The starting design is a 66-residue minibinder against phosphopantetheine adenylyltransferase from Gammaproteobacteria. It rests its first helix on the target's surface and pairs its first strand with one of the target's strands. Every structure and binding outcome here is predicted by a model, and none is measured in the lab.

Target: MITMIYPGTFDPITNGHLDIINRAAALFPKLIVAVAASPSKKPMFSLAQRLEMVQAATANLTNVEVIAFDGLLAHLILAKNIQGIIRGARTSSDFDYELQLAHLNRLLTNGVESLFFPPSEKWSYVSSTMVREILLHKGDIQKLVPASVFAKISQLA

Starting design: SDEEEEEERRQRRRLKRILRSVLKRSGGDNDDEEIPIFAVFRNVRKGSPELLFFLSKRDIRKFLAS

Backbone model:
């Protein structure tokens, strides 16, 4: 059975992330969505908050498991016997970095490969960074995040 | 070199194993369904990465047959 992993900070999860999760869950028998603690990035939302939002957004997907991790992705991949990595591909400027990351993960995991999912056109410009920027200026993020995520974020205000 | 060519063959086998599961998913048999994904492939001859694009199940099937 093929298990794929989709790692990210998800600060917060967006409709762009959920689009990729839905597409990967339809293509593979099992998907782990792995929420990185990422303390050096100083996330806007706590790890617990980000986990709750991802869990709520994916609750209807029976082949999706949501977990948290801290540290090196390769260690998680080996511990869970993951067969491949899902990455989003937002822009050509990110691509050199993604190539380097794919090579590093291949070396550290005895050859685990990465598949890249370009965003659907509808969500091509949505990112967590954009959502956070809009939140900082008290703007409306309702159209950019899943409905369940919007509800949770609104409760925090 | 022979070691580099063997690694390229190993990568091809790993990618094929992952992509076979896409073709086995139940519910759909539309080969033209859009499933845009791509993978980074080692290219020994070029000495730099190559992008493999799979726009539909048909593209995956062609890759598996190669």
């Amino acid at each position: 059975m093929i298990t794929m992993i989709y790692p990210g900070t998800f600060d917060p999860i967006t409709n762009g992330h959920l689009d990729i999760i839905n597409r990967a869950a339809a293509l593979f028998p099992k998907l782990i969505v792995a929420v990185a603690a990422s303390p050096s990035k100083k996330p806007m939302f706590s790890l617990a908050q980000r986990l709750e939002m991802v869990q709520a957004a994916t609750a209807n997907l029976t082949n999706v498991e949501v977990i948290a991790f801290d540290g090196l992705l390769a260690h998680l991949i080996l511990a869970k016997n993951i067969q491949g990595i899902i990455r989003g591909a937002r822009t050509s400027s990110d691509f050199d970095y993604e190539l380097q990351l794919a090579h590093l993960n291949r070396l550290l995991t005895n050859g685990v490969e990465s598949l890249f999912f370009p965003p659907s056109e509808k969500w091509s410009y949505v990112s967590s960074t954009m959502v956070r920027e809009i939140l900082l200026h008290k703007g409306d993020i309702q159209k950019l995040v899943p409905a369940s995520v919007f509800a949770k974020i609104s409760q925090l205000a | 070199s022979d070691e580099e060519e063997e690694e390229e063959r190993r990568q091809r086998r790993r990618l094929k194993r992952i992509l076979r599961s896409v073709l086995k998913r139940s519910g759909g048999d539309n080969d033209d369904e859009e499933i845009p994904i791509f993978a980074v492939f080692r290219n020994v001859r070029k000495g730099s990465p190559e992008l493999l694009f799979f726009l539909s199940k048909r593209d995956i099937r062609k890759f598996l047959a190669s």

Along the binder's helix, Q11, R14 and L15 gather around the target's E113, while I18, S21, V22 and R25 cover a largely hydrophobic patch that includes target I2, M4, L27, F28 and P29. On the binder's strand, F38 hydrogen-bonds backbone to backbone with target F116, and its neighbours I37 and V40 add hydrophobic contacts. Each step mutates the binder and is compared with the working design, meaning the best one so far.

The first step is L15→I, at a helix leucine that lies against target E113. If you make this mutation, predicted binding falls sharply, and the model no longer places the binder with confidence. Isoleucine is as large and oily as leucine but branches next to the backbone, so the likely problem is shape or a poorer fit to the helix. L15 stays.

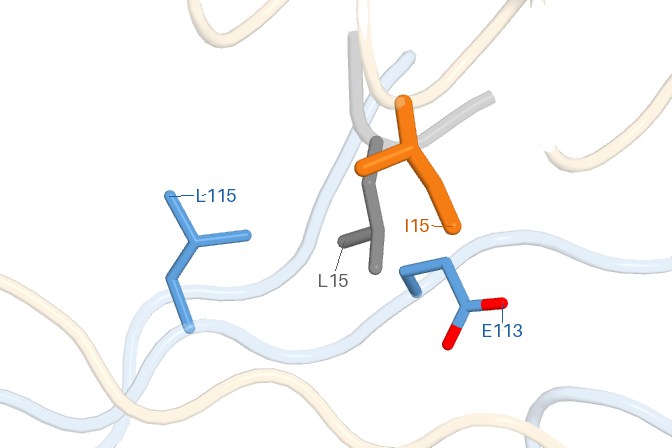
L15→I near target E113 and L115, with the old side chain gray, the new one orange and target residues blue. Dashes in these pictures mark polar contacts in a single prediction; the text counts only contacts that most of the models share.

Next comes F38→V, where the strand's phenylalanine nestles among target A89, F95, F116 and P118. When it is introduced into the working design, modelled binding declines steeply, and no reliable complex emerges. Valine generally suits strands, but it is probably too short to fill the ring's space. The mutation is dropped.

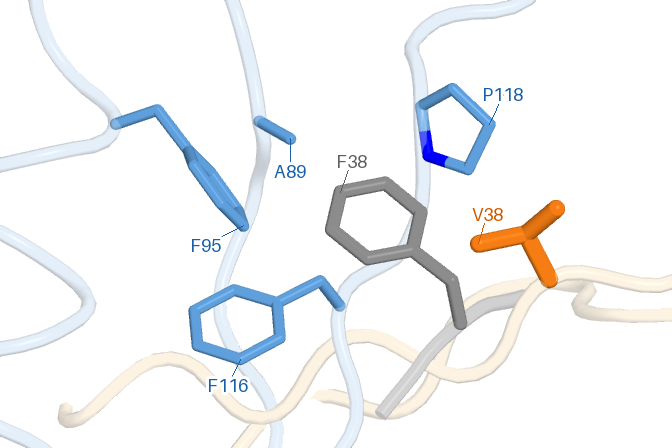
F38→V, laid onto the earlier design's pose, with target A89, F95, F116 and P118.

L19→V alters a helix residue with no lasting target contact. It is a large loss for predicted binding, leaving the binder's position uncertain, and is discarded. Interface contacts do not explain this, though the leucine may support the binder's own fold.

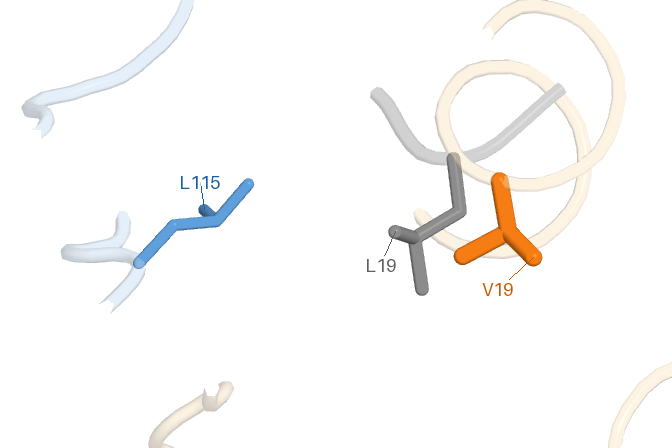
L19→V, shown with target L115.

R14→K replaces a helix arginine that forms a salt bridge with target E113 and hydrogen-bonds to the backbone of target G111. Per the model, binding moves neither up nor down to any real degree. Lysine gives up those contacts and bonds to the backbone of target N110, which suggests that a long, positive side chain has more than one way to serve here. The working design keeps R14.

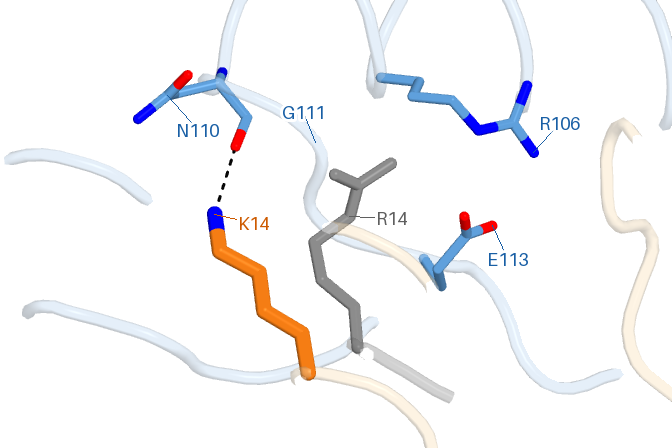
R14→K among target R106, N110, G111 and E113.

Q11→M changes the helix glutamine that touches and hydrogen-bonds to target E113. What this variant does to computed binding is greatly reduce it, and the model finds no convincing placement. Methionine has similar reach but lacks the amide, so polar bonding probably matters at this spot. Q11 stays.

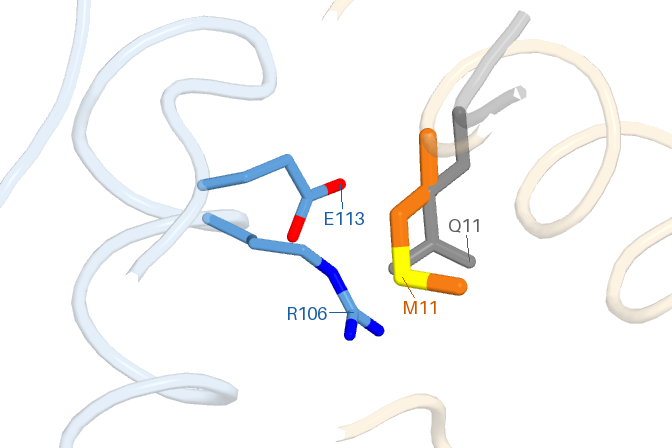
Q11→M near target R106 and E113.

F38→D puts an acid in place of the ring held among target A89, F95, F116 and P118. The prediction marks it as strongly affinity-reducing, with no dependable pose, and it is set aside. Aspartate likely loses the ring's packing while paying to bring a charge out of water into a nonpolar site.

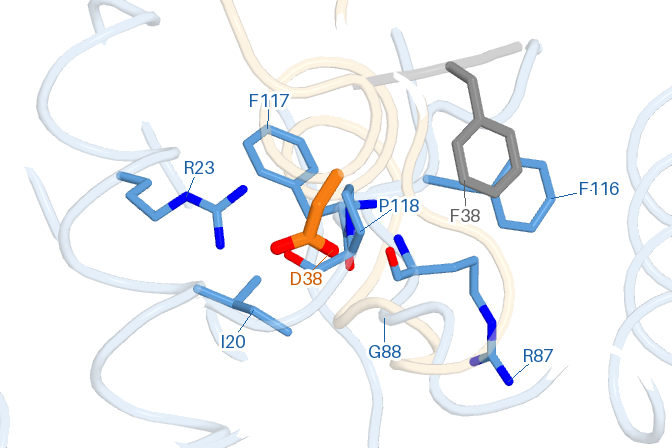
F38→D, laid onto the earlier design's pose, with target residues including R23, R87, F116 and P118.

The next step pairs S21→E, at a helix serine touching target I2, with F38→Y at the strand's ring beside target F116. If you make both mutations, predicted binding goes up, and both are carried forward. E21 reaches target I2, F28 and P29, while Y38 keeps the backbone bond and the packing with target F95, F116 and P118. Binder I37 also picks up target L115, although binder R25 loses its bonds to the backbone of target A26 and F28. Longer reach at 21 with a ring preserved at 38 may explain the gain, but neither mutation can be credited alone.

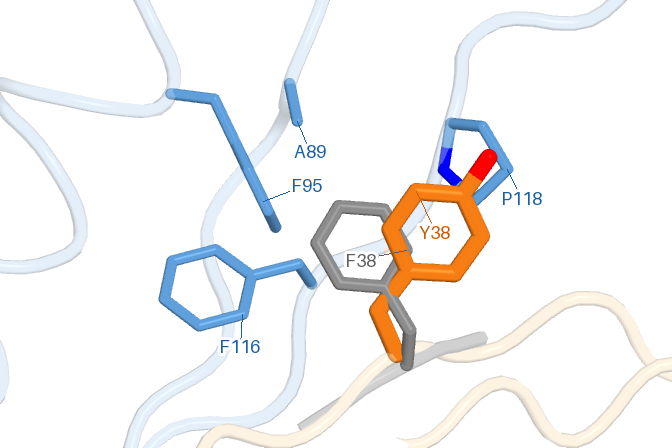
F38→Y among target A89, F95, F116 and P118.

L15→Q and E21→K come together, changing the leucine beside target E113 and the glutamate over target I2, F28 and P29. When they enter the working design, modelled binding declines severely and the pose becomes uncertain, so neither is kept. Lost hydrophobic character at 15, reversed charge at 21, or both could be responsible.

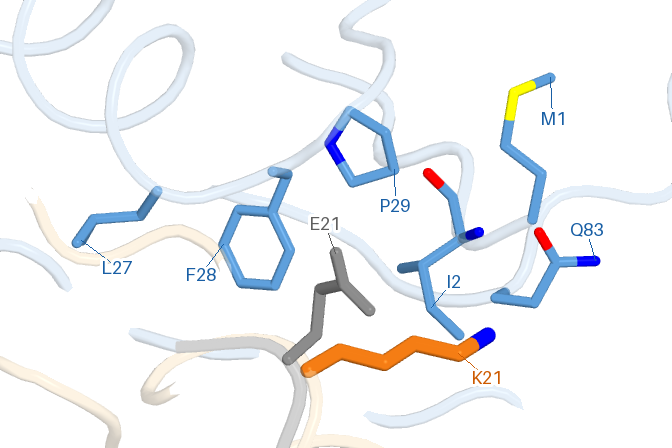
E21→K, laid onto the earlier design's pose, with target residues including I2, F28 and P29.

R14→T removes the arginine bonded to target G111 and E113, while I37→L reshapes the strand residue lying on target L115 and F117. The pair is a loss for predicted binding and is dropped. T14 touches target E113 without the polar bonds, and L37 only grazes target L115, F116 and P118. Binder R25 and I35 regain contacts with target F28 and L27, respectively, but apparently too little to compensate. Either mutation could carry the cost.

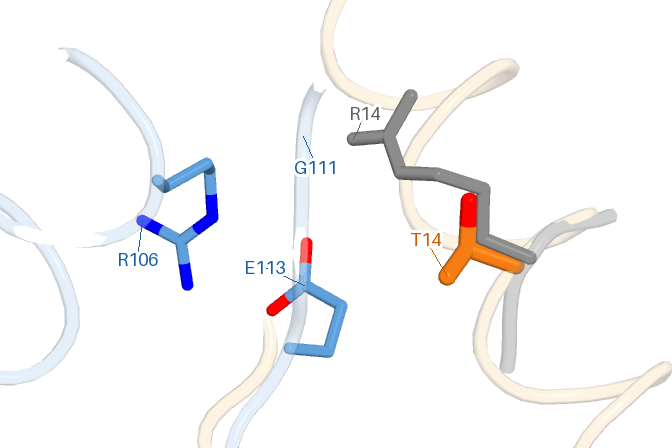
R14→T near target R106, G111 and E113.

L15→N is tried with P36→L, changing the leucine against target E113 and a loop proline against target P118. Per the model, binding moves downward, and the working design stands. L36 still touches target P118 and bonds through its backbone to target R23, but N15 hardly reaches target E113. Binder Q11 and F41 gain contacts, while R14 loses its salt bridge and I18 leaves target M4. This hints at a shifted helix, without showing which mutation causes it.

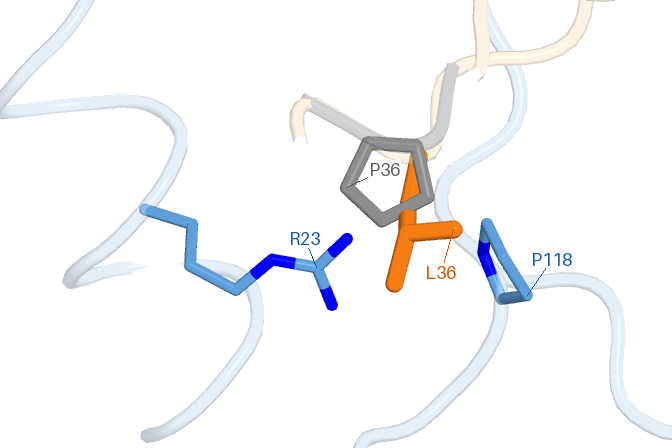
P36→L with target R23 and P118.

V40→A trims a strand valine that rests on target L99 and F116. What this variant does to computed binding is improve it, so A40 joins the working design. Alanine only brushes target L99, R106, E113, S114 and F116, so added packing cannot be the explanation. Perhaps the smaller side chain lets the binder's strand settle closer to the target's.

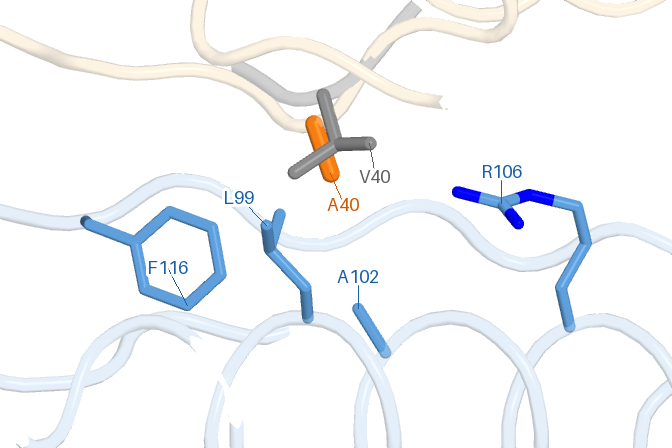
V40→A facing target L99, A102, R106 and F116.

E7→D shortens a helix glutamate that just reaches target R106, and R14→Y replaces the arginine engaging target G111 and E113. The prediction labels the pair affinity-reducing, and it is not kept. D7 makes no persistent contact. Y14 bonds to the backbone of target Q83 and lies across target Q83, G111, V112 and E113, but cannot form a salt bridge. Broader contact may not replace the positive charge, though D7 could also contribute.

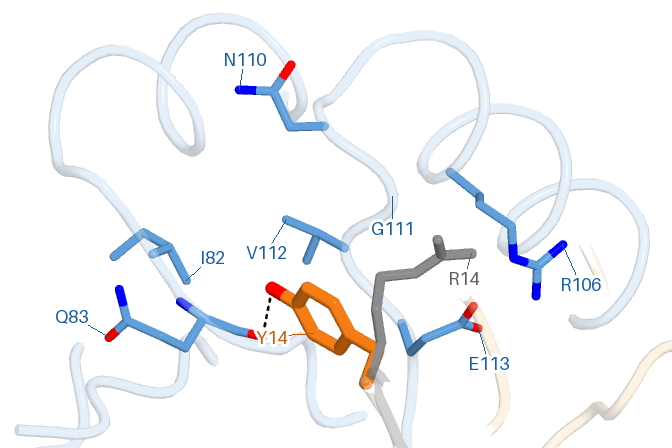
R14→Y with target residues including Q83, G111, V112 and E113.

R14→L takes away the same arginine's bonds to target G111 and E113, while A40→L enlarges the alanine facing target L99 and F116. If you make both, predicted binding goes far down, with no trustworthy pose, and both are rejected. Crowding at 40 would fit alanine's advantage over valine, but the lost charge at 14 clouds that reading.

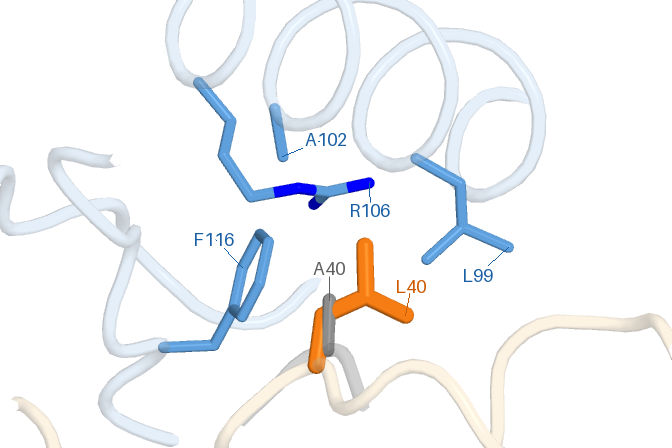
A40→L facing target L99, A102, R106 and F116.

I37→Y changes the strand isoleucine lying on target L115 and F117. When it is introduced, modelled binding declines drastically and the model cannot settle on a complex. The ring is probably too bulky for a site that suits a compact, branched side chain. I37 stays.

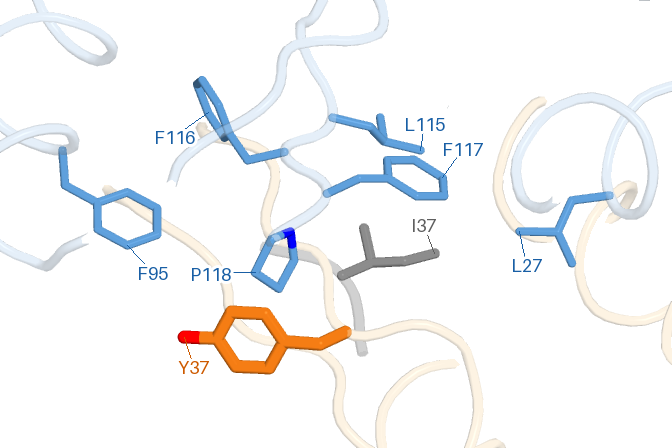
I37→Y with target residues including L27, L115 and F117.

Q11→R puts a positive charge where glutamine hydrogen-bonds to target E113. It is a heavy loss for predicted binding and is discarded. R11 does form a salt bridge with target E113, but it also presses against the positive target R106, and binder R14 and L15 lose their salt bridge and packing, respectively, with that glutamate. The new ion pair seems to displace an existing one while adding repulsion.

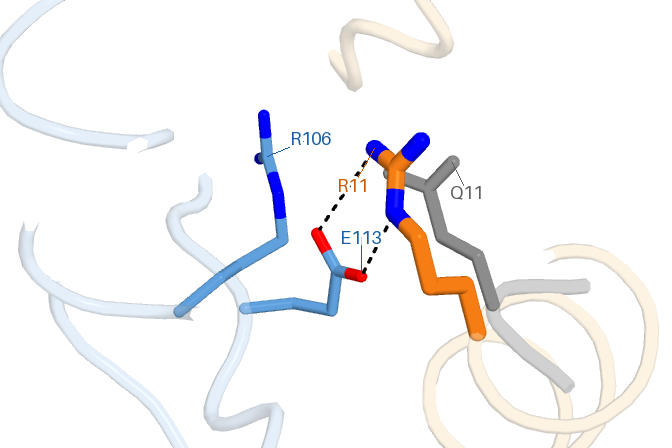
Q11→R with target R106 and E113.

E21→I replaces the helix glutamate spanning target I2, F28 and P29. Per the model, binding moves steeply downward, and no clear pose remains to explain why. Although the patch is hydrophobic, this position may need an unbranched side chain whose acidic tip can face water or nearby binder arginines. E21 stays.

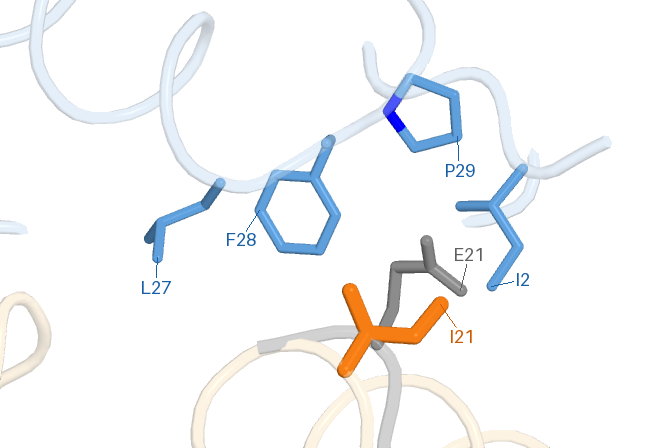
E21→I near target I2, L27, F28 and P29.

R42→Y alters a strand arginine that has no regular partner on the target. What this variant does to computed binding is improve it, and Y42 is carried forward. The tyrosine lies against target H103, the backbone of binder A40 gains a hydrogen bond to target R106, and binder Q11 switches from target E113 to R106. The ring likely extends the interface, and removing a positive charge near that target arginine may help too.

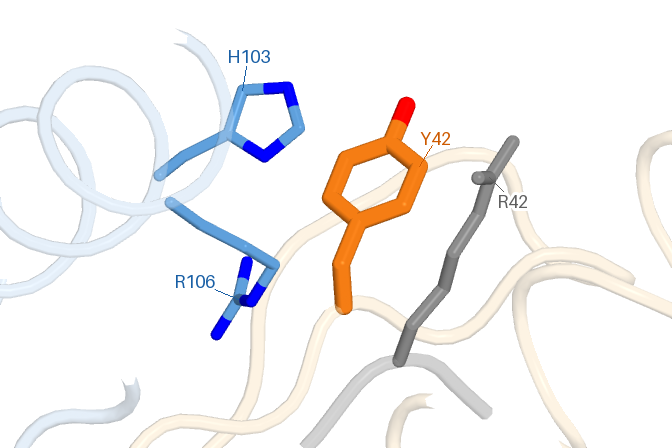
R42→Y with target H103 and R106.

V22→I adds a carbon to the helix valine touching target L27 and F28. The prediction reads as affinity-neutral. Isoleucine meets the same residues, suggesting room for the extra bulk but little reward, so V22 remains.

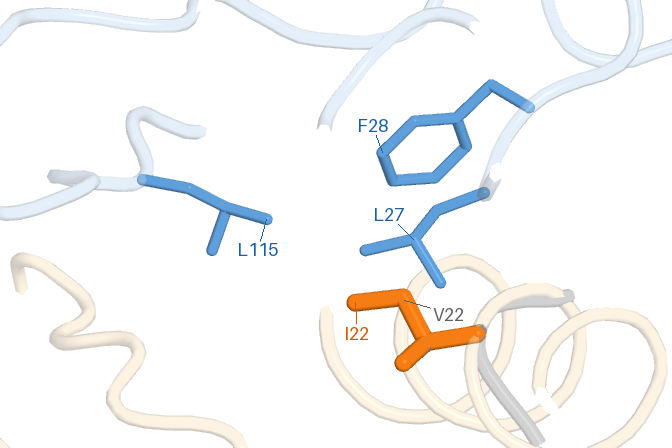
V22→I near target L27, F28 and L115.

I18→L moves the branch point of a helix residue seated on target M4, F28 and L115. If you make this mutation, predicted binding goes up, and L18 is kept. Leucine holds those contacts and also reaches target I2, while binder Q11 loses its packing against target R106 but keeps the hydrogen bond. Leucine's shape probably fits this patch better, and it also favors helices.

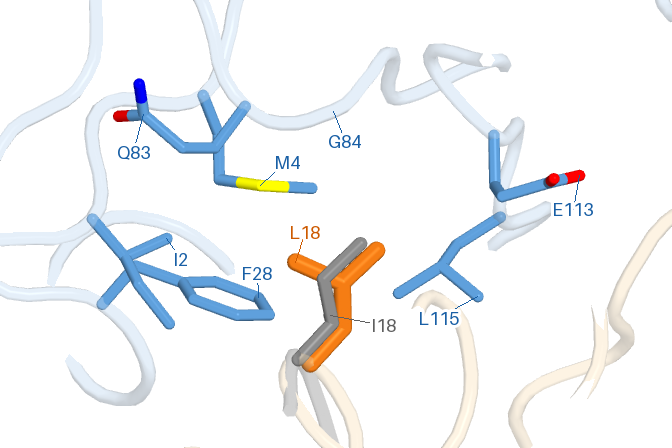
I18→L with target residues including I2, M4, F28 and L115.

The best design overall carries I18→L, S21→E, F38→Y, V40→A and R42→Y. It is predicted to bind far better than the start, and its interface is modelled with confidence.

Final design: SDEEEEEERRQRRRLKRLLREVLKRSGGDNDDEEIPIYAAFYNVRKGSPELLFFLSKRDIRKFLAS

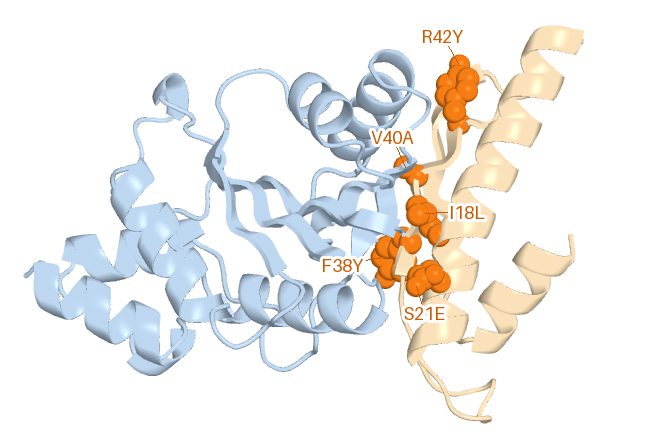
The whole final complex, with the target pale blue, the binder pale orange and side chains that differ from the start as orange spheres.

Against this target, the predictions favor a strand that pairs with the backbone of target S114 and F116. On that binder strand, they favor isoleucine at 37, an aromatic ring at 38, a small alanine at 40 and a tyrosine at 42 to meet target H103. On the binder's helix, they favor leucine at 18, glutamate at 21 and valine or isoleucine at 22 over the patch around target F28. Near target R106 and E113, they favor a neutral, hydrogen-bonding glutamine at 11, a long positive side chain at 14 and leucine at 15.

The predictions argue against a small or acidic residue at 38, a bulky ring at 37, methionine or arginine at 11, and side chains that branch next to the backbone at 15, 19 or 21. Leucine at 40 and uncharged residues at 14 also look unfavorable, though they appear only alongside other mutations.